A lone tryptophan stood out as the only aromatic residue in the site, a surface built mostly from strands bearing threonines, aliphatic side chains and scattered charges. It belonged to the target, a polyketide cyclase from Actinomycetes, and the binder was a 116-residue nanobody. All structures and outcomes here were computed rather than measured, so any verdict on binding is a prediction from a modeled interface.

Target sequence: MWKAEASCAASPSRVWQVMSNITAWPEMLPTCDAVEPVDNNQAGPGVNAAYVVRQPRLPKARWVITDWRPGEAFTWVSVVPGIRTTGIHEVTENPDGSTLRVGIDWSGPLAWLPKLLYSRLTKRYLQTEVTTFARLAESQ

Starting nanobody: EVQLVESGGGLVQAGGSLGLSCSASGLTSRIVSMGWYRQAPGKQREFVARIYNNDLTEYADTVKGRFTISRDNAKNTVYLQMNSLKPEDTAVYYCSSFTISFEEYWGQGTLVTVSS

Here is the predicted structure of the unmutated complex.
């Protein structure tokens, strides 16, 4: 399991507006090449919303939102045979603004494969993601 | 902190059915999924079933079609209905919860014995 965090001066609500705008991630993040909503393009993000995400040097992944807490956090999962990947995005208040946390976990019988192949890259991507969201939230 | 308490374990004949439940208390608002694992004597703990806050479910291949995971509307209690039980299902069954901060909590387990 890998986590990254950053602090910023923006409010949790401002950070959430940036972080939860999933379809805009390719224009925000150097770590995201594409996000394509699956099935329902009329509704925004929320429980059961699904996205196909492409990132440089990672396999394409289909993510389903399993928990959606506006202003606070969301969790999504990607399941393929033998591997469950869980992603978490969270913002909490601190005395000077907000703390952002992003994390990923691989589980299942074949979880050793992505751990072996992608851990270093994933650590870097998580840190870039949380730093970029923090900067964007502060600039708005 | 989350506390988990299982109940419903016992002795059952092969082919029979048994229901387990698990109650969560403490900081339950941080829970994002709950599930069941089992451990037979001399073996490693293995995944059985999981339910997410959107009611998506997952099952191990060895129990798919026989076991059903569900939960109450308050999302503080998870259930495992076990049908068509086999002697190979004999194990201590552990409730688990996973939180938004990637913390994993475990119950103390409940023994299920399936006699032939």
């Amino acid at each position: 399991m890998w986590k990254a965090e950053a602090s910023c001066a923006a409010s949790p609500s401002r950070v959430w507006q940036v972080m939860s705008n999933i379809t805009a991630w390719p224009e925000m993040l150097p770590t995201c090449d594409a996000v394509e909503p699956v099935d329902n393009n009329q509704a925004g993000p929320g429980v059961n919303a699904a996205y196909v995400v492409r990132q440089p040097r990672l396999p394409k992944a289909r993510w389903v939102i399993t928990d959606w807490r506006p202003g606070e956090a969301f969790t999504w999962v990607s399941v393929v045979p033998g591997i469950r990947t869980t992603g978490i995005h969270e913002v909490t208040e601190n005395p000077d603004g907000s703390t952002l946390r992003v994390g990923i976990d691989w589980s299942g019988p074949l979880a050793w494969l992505p751990k072996l192949l992608y851990s270093r890259l994933t650590k870097r991507y998580l840190q870039t993601e949380v730093t970029t969201f923090a900067r964007l939230a502060e600039s708005q | 902190e989350v506390q988990l308490v299982e109940s419903g374990g016992g002795l059952v004949q092969a082919g029979g059915s048994l229901g387990l439940s698990c109650s969560a208390s403490g900081l339950t608002s941080r829970i994002v999924s709950m599930g069941w694992y089992r451990q037979a004597p001399g073996k490693q703990r293995e995944f059985v079933a999981r339910i997410y806050n959107n009611d998506l479910t997952e099952y191990a291949d060895t129990v798919k079609g026989r076991f059903t995971i569900s939960r109450d509307n308050a999302k503080n209690t998870v259930y495992l209905q076990m049908n068509s039980l086999k002697p190979e299902d004999t194990a201590v069954y552990y409730c688990s919860s996973f939180t938004i901060s990637f913390e994993e909590y475990w119950g103390q387990g409940t023994l299920v014995t399936v006699s032939s």

Numbering runs sequentially along each chain, not by an antibody scheme. A script chose the mutations and applied them to the current lead, initially the starting nanobody.

## Round 1: position 31

The opening mutation was I to Q at position 31 in CDR1, where isoleucine had a backbone hydrogen bond with the target's R69. The two designs were about level by the score, and the current lead stayed.

Q31 made no steady contact. The binder's S29 also lost its bond to R69, while its R30 settled against that arginine despite their like charges. Packing shifted elsewhere too, and the gains and losses apparently canceled.

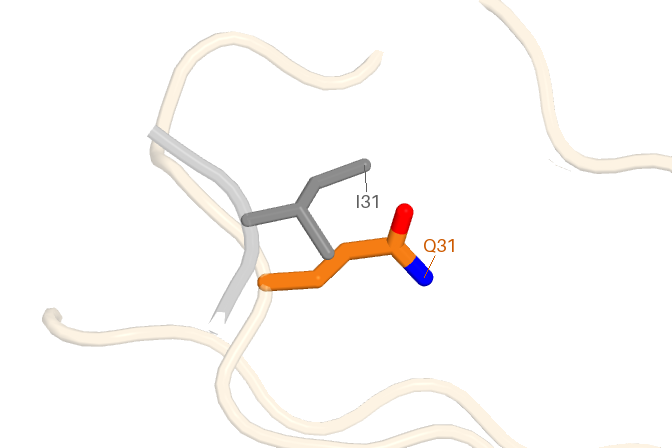
I to Q at position 31, with the old side chain gray and the new one orange; target residues, blue in these close-ups, are too distant to appear here. In every panel, a dashed line is a polar contact in that particular model; a bond that most other predictions lack is treated as absent in the text.

## Round 2: position 102

Next came F to L at position 102 in CDR3. The phenylalanine rested against the target's M1, K3, I88 and G103. By the score, the variant was far inferior.

No reliable pose emerged. Leucine is hydrophobic too, but probably could not cover this patch as a broad, flat ring did.

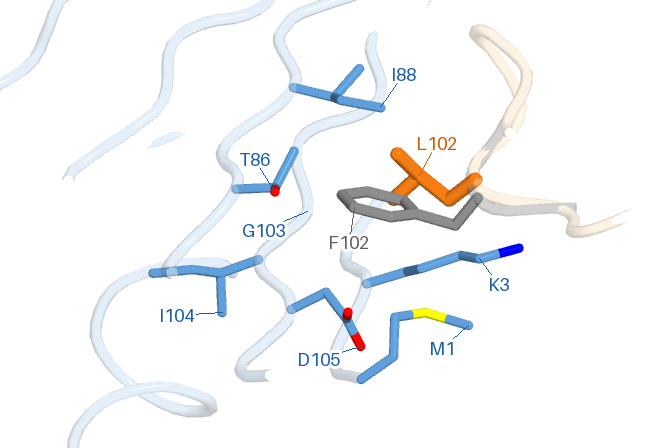
F to L at position 102, overlaid on the earlier pose with target M1, K3, I88 and G103.

## Round 3: position 54

In CDR2, N to T at position 54 replaced a residue that hydrogen-bonded to the target's N48, packed on T66 and paired with its backbone. The result was far inferior by the score.

The binder had no dependable placement. Threonine branches close to the backbone and may have resisted the turn this loop needed.

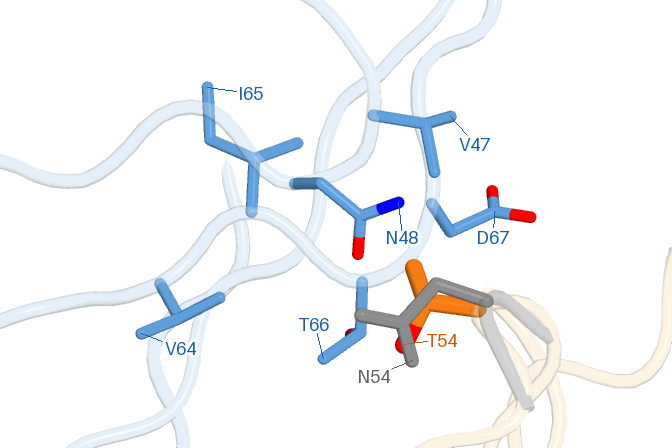
N to T at position 54, overlaid on the earlier pose near target N48, T66 and D67.

## Round 4: position 31

I to D at position 31 revisited the isoleucine whose backbone bonded to the target's R69. This design proved far inferior by the score.

Its position on the target was uncertain. Since neutral glutamine had been tolerated, the negative charge may have disturbed the loop, though no contact showed how.

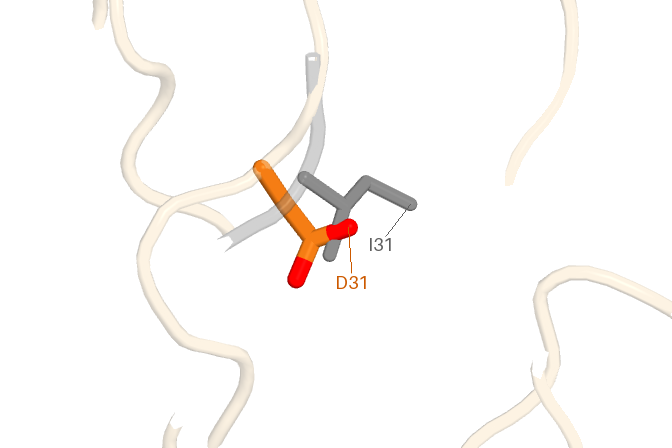
I to D at position 31, with no target residue close enough to draw.

## Round 5: position 56

L to K at position 56 altered a CDR2 leucine that only grazed the target's T66 and V77. The score placed it as inferior to the current lead.

The nanobody adopted a different pose, and K56 found no lasting partner. Even light hydrophobic contact may have helped seat the loop.

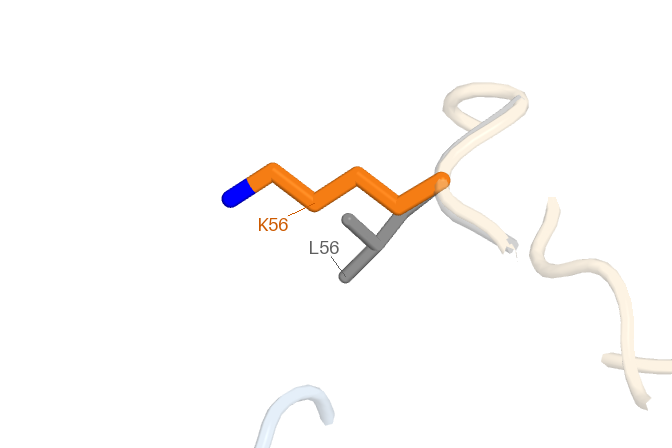
L to K at position 56, with the old binder overlaid on the new pose and no target residue in range.

## Round 6: position 101

With S to Y at position 101, a large ring replaced a CDR3 serine that just brushed the target's K3 and E90. The variant came out far inferior by the score.

It could not be placed with confidence, perhaps because tyrosine was too bulky for this spot.

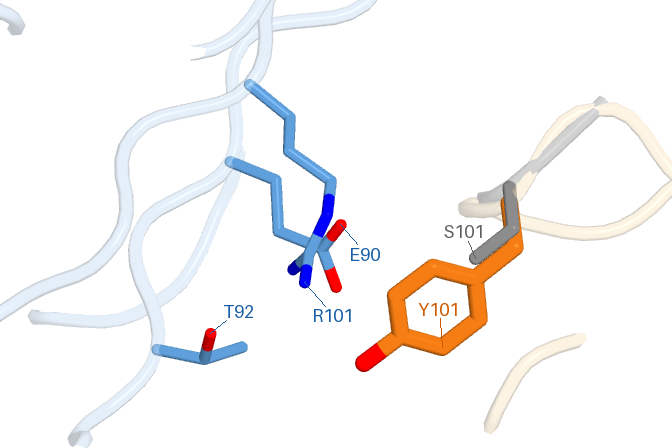
S to Y at position 101, overlaid on the earlier pose near target E90, T92 and R101.

## Round 7: position 56

L to P at position 56 returned to the leucine lying lightly against the target's T66 and V77. By the score it was far inferior.

No convincing complex formed in the model. Proline restricts the backbone and lacks an amide hydrogen, so it may have distorted CDR2 while also removing the leucine's contact.

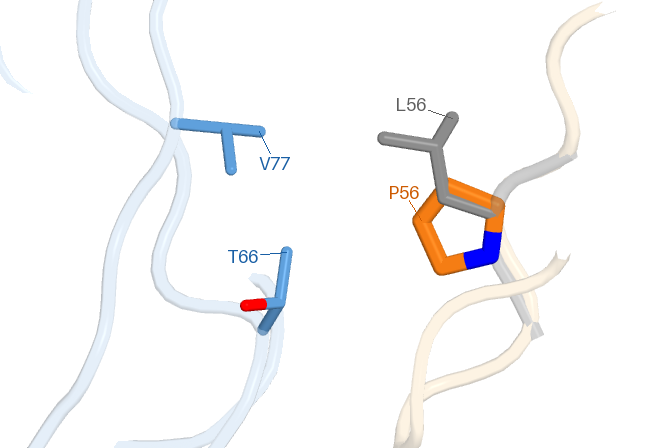
L to P at position 56, overlaid on the earlier pose beside target T66 and V77.

## Round 8: position 29

S to Y at position 29 changed a CDR1 serine with a backbone hydrogen bond to the target's R69. The design was superior by the score and became the current lead.

Y29 kept that bond and added no other contact. The ring may have steadied the loop, but the contacts did not explain the gain.

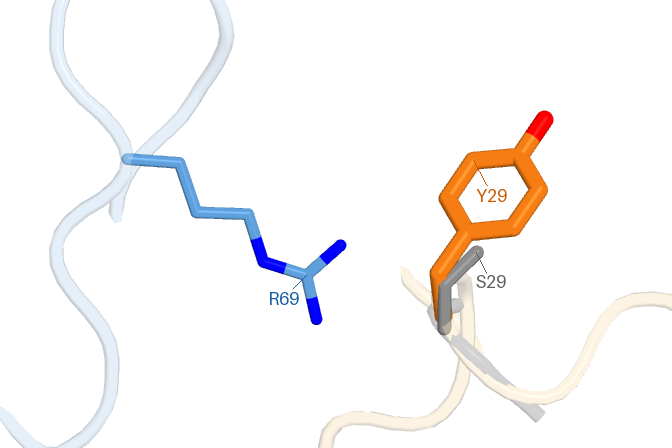
S to Y at position 29, beside target R69.

## Round 9: position 32

V to I at position 32 enlarged a CDR1 residue that by now only skimmed the target's D67, R69 and T75. Superior by the score, this variant took over as the current lead, carrying Y29 with it.

I32 packed on T75, its extra carbon plausibly closing a small gap. The binder's S101 also gained a backbone hydrogen bond to the target's K3, while its I100 lost contact with A73.

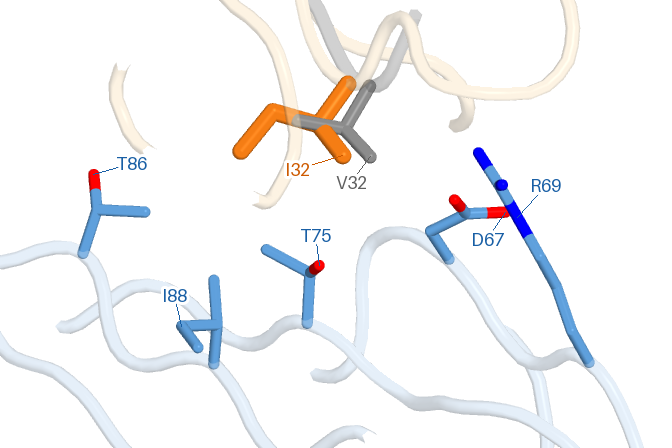
V to I at position 32, among target D67, R69, T75, T86 and I88.

## Round 10: positions 29 and 52

Two mutations came together: Y to F at position 29 and Y to F at position 52. Y29 had its backbone bond to the target's R69, and Y52 in CDR2 lay against T66, V77 and R84. The pair was far inferior by the score.

The pose became unreliable. Both rings survived, suggesting that at least one hydroxyl mattered, though which one remained unclear.

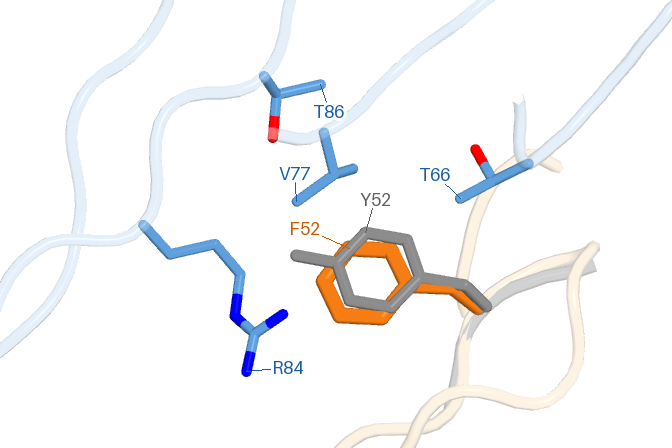
Y to F at position 52, overlaid on the earlier pose with target T66, V77, R84 and T86.

## Round 11: positions 52 and 56

Y to W at position 52 was paired with L to M at position 56. The tyrosine packed on the target's T66, V77 and R84, and the leucine grazed V77. The score marked the combination as far inferior.

No trustworthy pose was found. Tryptophan may have crowded the interface, but methionine could equally have contributed.

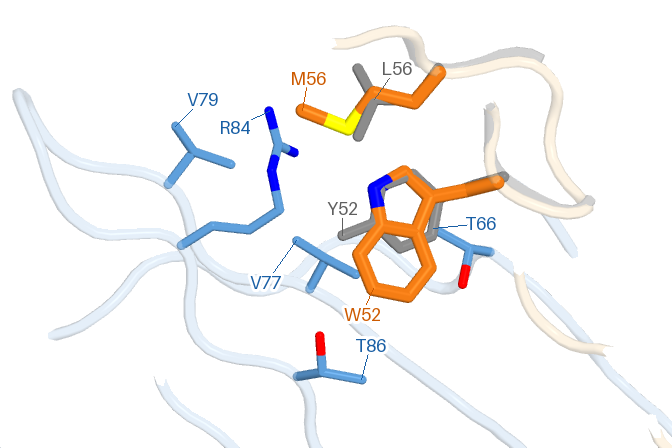
Y to W at position 52 and L to M at position 56, overlaid on the earlier pose near target T66, V77 and R84.

## Round 12: position 101

S to D at position 101 replaced the serine whose backbone now bonded to the target's K3. The outcome was far inferior by the score.

D101 kept the bond, and the binder's I32 gained packing on the target's T86, so the contacts did not account for the drop. A negative charge near the target's E90 was one possible cost.

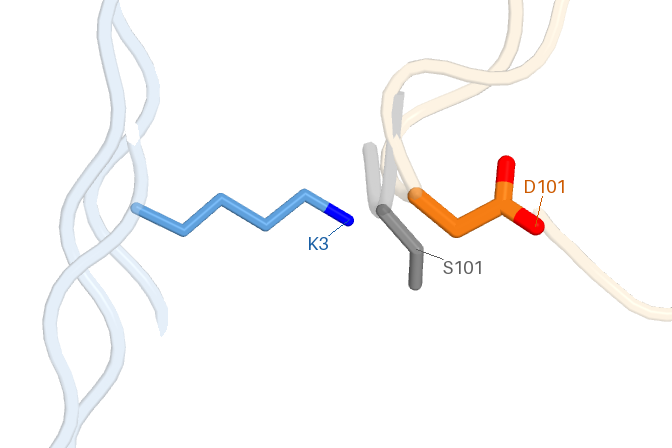
S to D at position 101, beside target K3.

## Round 13: position 30

R to M at position 30 exchanged a CDR1 arginine that formed a salt bridge with the target's E90. By the score, methionine was far inferior.

The model could not settle on a pose. Methionine offers a long side chain without the charge, suggesting that the ion pair helped anchor CDR1.

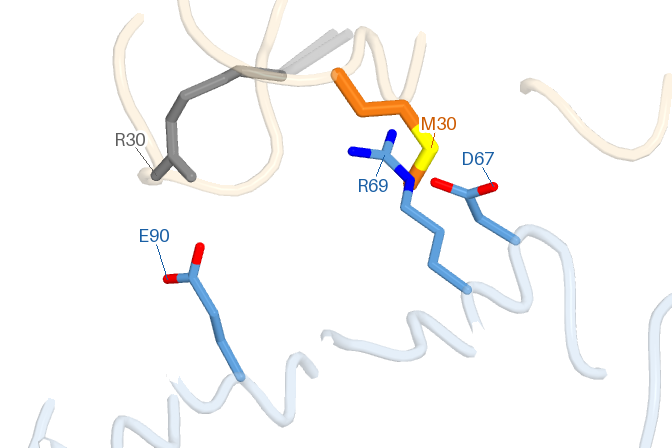
R to M at position 30, overlaid on the earlier pose with target D67, R69 and E90.

## Round 14: positions 52 and 58

Y to P at position 52 came with E to Q at position 58, both in CDR2. Y52 rested on the target's T66, V77 and R84, while E58 packed on R84 and formed a salt bridge with it. Together they were far inferior by the score.

The binder lacked a credible placement. Losing the ring, losing the charge or constraining the backbone could each have been responsible.

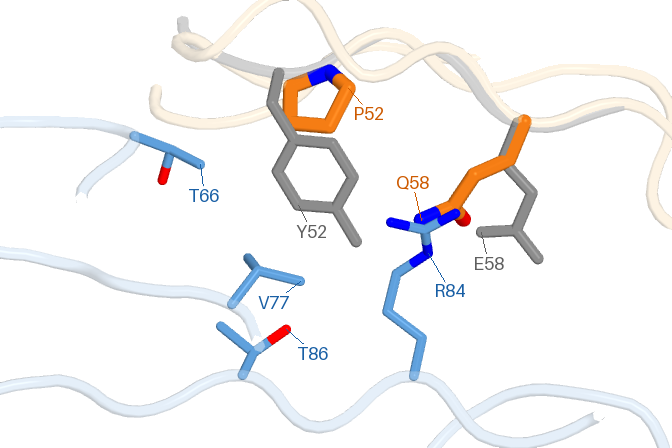
Y to P at position 52 and E to Q at position 58, overlaid on the earlier pose near target T66, V77 and R84.

## Round 15: positions 54 and 101

N to G at position 54 accompanied S to D at position 101. N54 hydrogen-bonded to the target's N48 and both bonded to and packed on T66, while S101 had its backbone bond to K3. The pair was superior by the score and became the current lead.

G54 only brushed the target's V47, N48 and T66, but the binder's neighboring D55 now packed on N48 and hydrogen-bonded to it through both backbone and side chain. The binder's N53 lost its packing on D67. D101 retained the K3 bond and sat near the like-charged E90.

Round 12 had tested D101 alone, so glycine made the difference between those two variants. Glycine and asparagine both accept backbone angles that threonine resists, and glycine's extra freedom may have let D55 move in. G54 was never tested with S101.

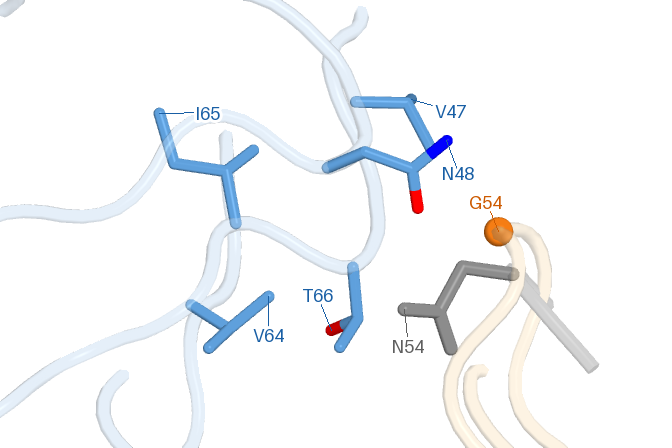
N to G at position 54, near target V47, N48 and T66.

## What the target wants

The best design overall came from round 15 and carried Y29, I32, G54 and D101. It was far superior to the start by the score, with a confidently predicted interface.

Final nanobody: EVQLVESGGGLVQAGGSLGLSCSASGLTYRIISMGWYRQAPGKQREFVARIYNGDLTEYADTVKGRFTISRDNAKNTVYLQMNSLKPEDTAVYYCSSFTIDFEEYWGQGTLVTVSS

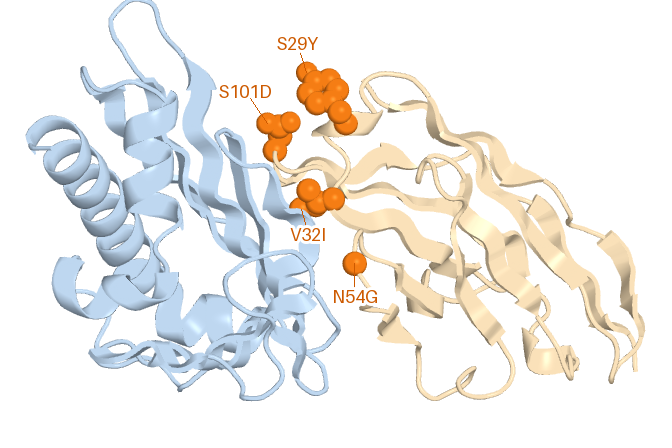
The whole final complex, with the target pale blue, the binder pale orange and side chains that differ from the start as orange spheres.

The predictions favored an aromatic anchor at binder position 102, where phenylalanine covered the target's M1, K3, T86, I88 and G103 through D105. Hydrophobic binder residues extended that contact: I32 on T75, I100 on T75 and I88, F98 on T86 and D105, and L56 on V77. The binder's Y52 lay on T66 and V77, and no replacement was favored, although each came with a second mutation.

Among polar contacts, the models favored a positive residue at position 30 for the target's E90. They also retained the binder's E58 against R84 and its N53 against D67. Tyrosine was preferred to serine at 29, and flexible glycine at 54 suited a loop in which D55 met the target's N48.

The predictions argued against leucine at 102, methionine at 30, aspartate at 31, threonine at 54, lysine or proline at 56 and tyrosine at 101. Aspartate at 101 was favored only in the company of G54.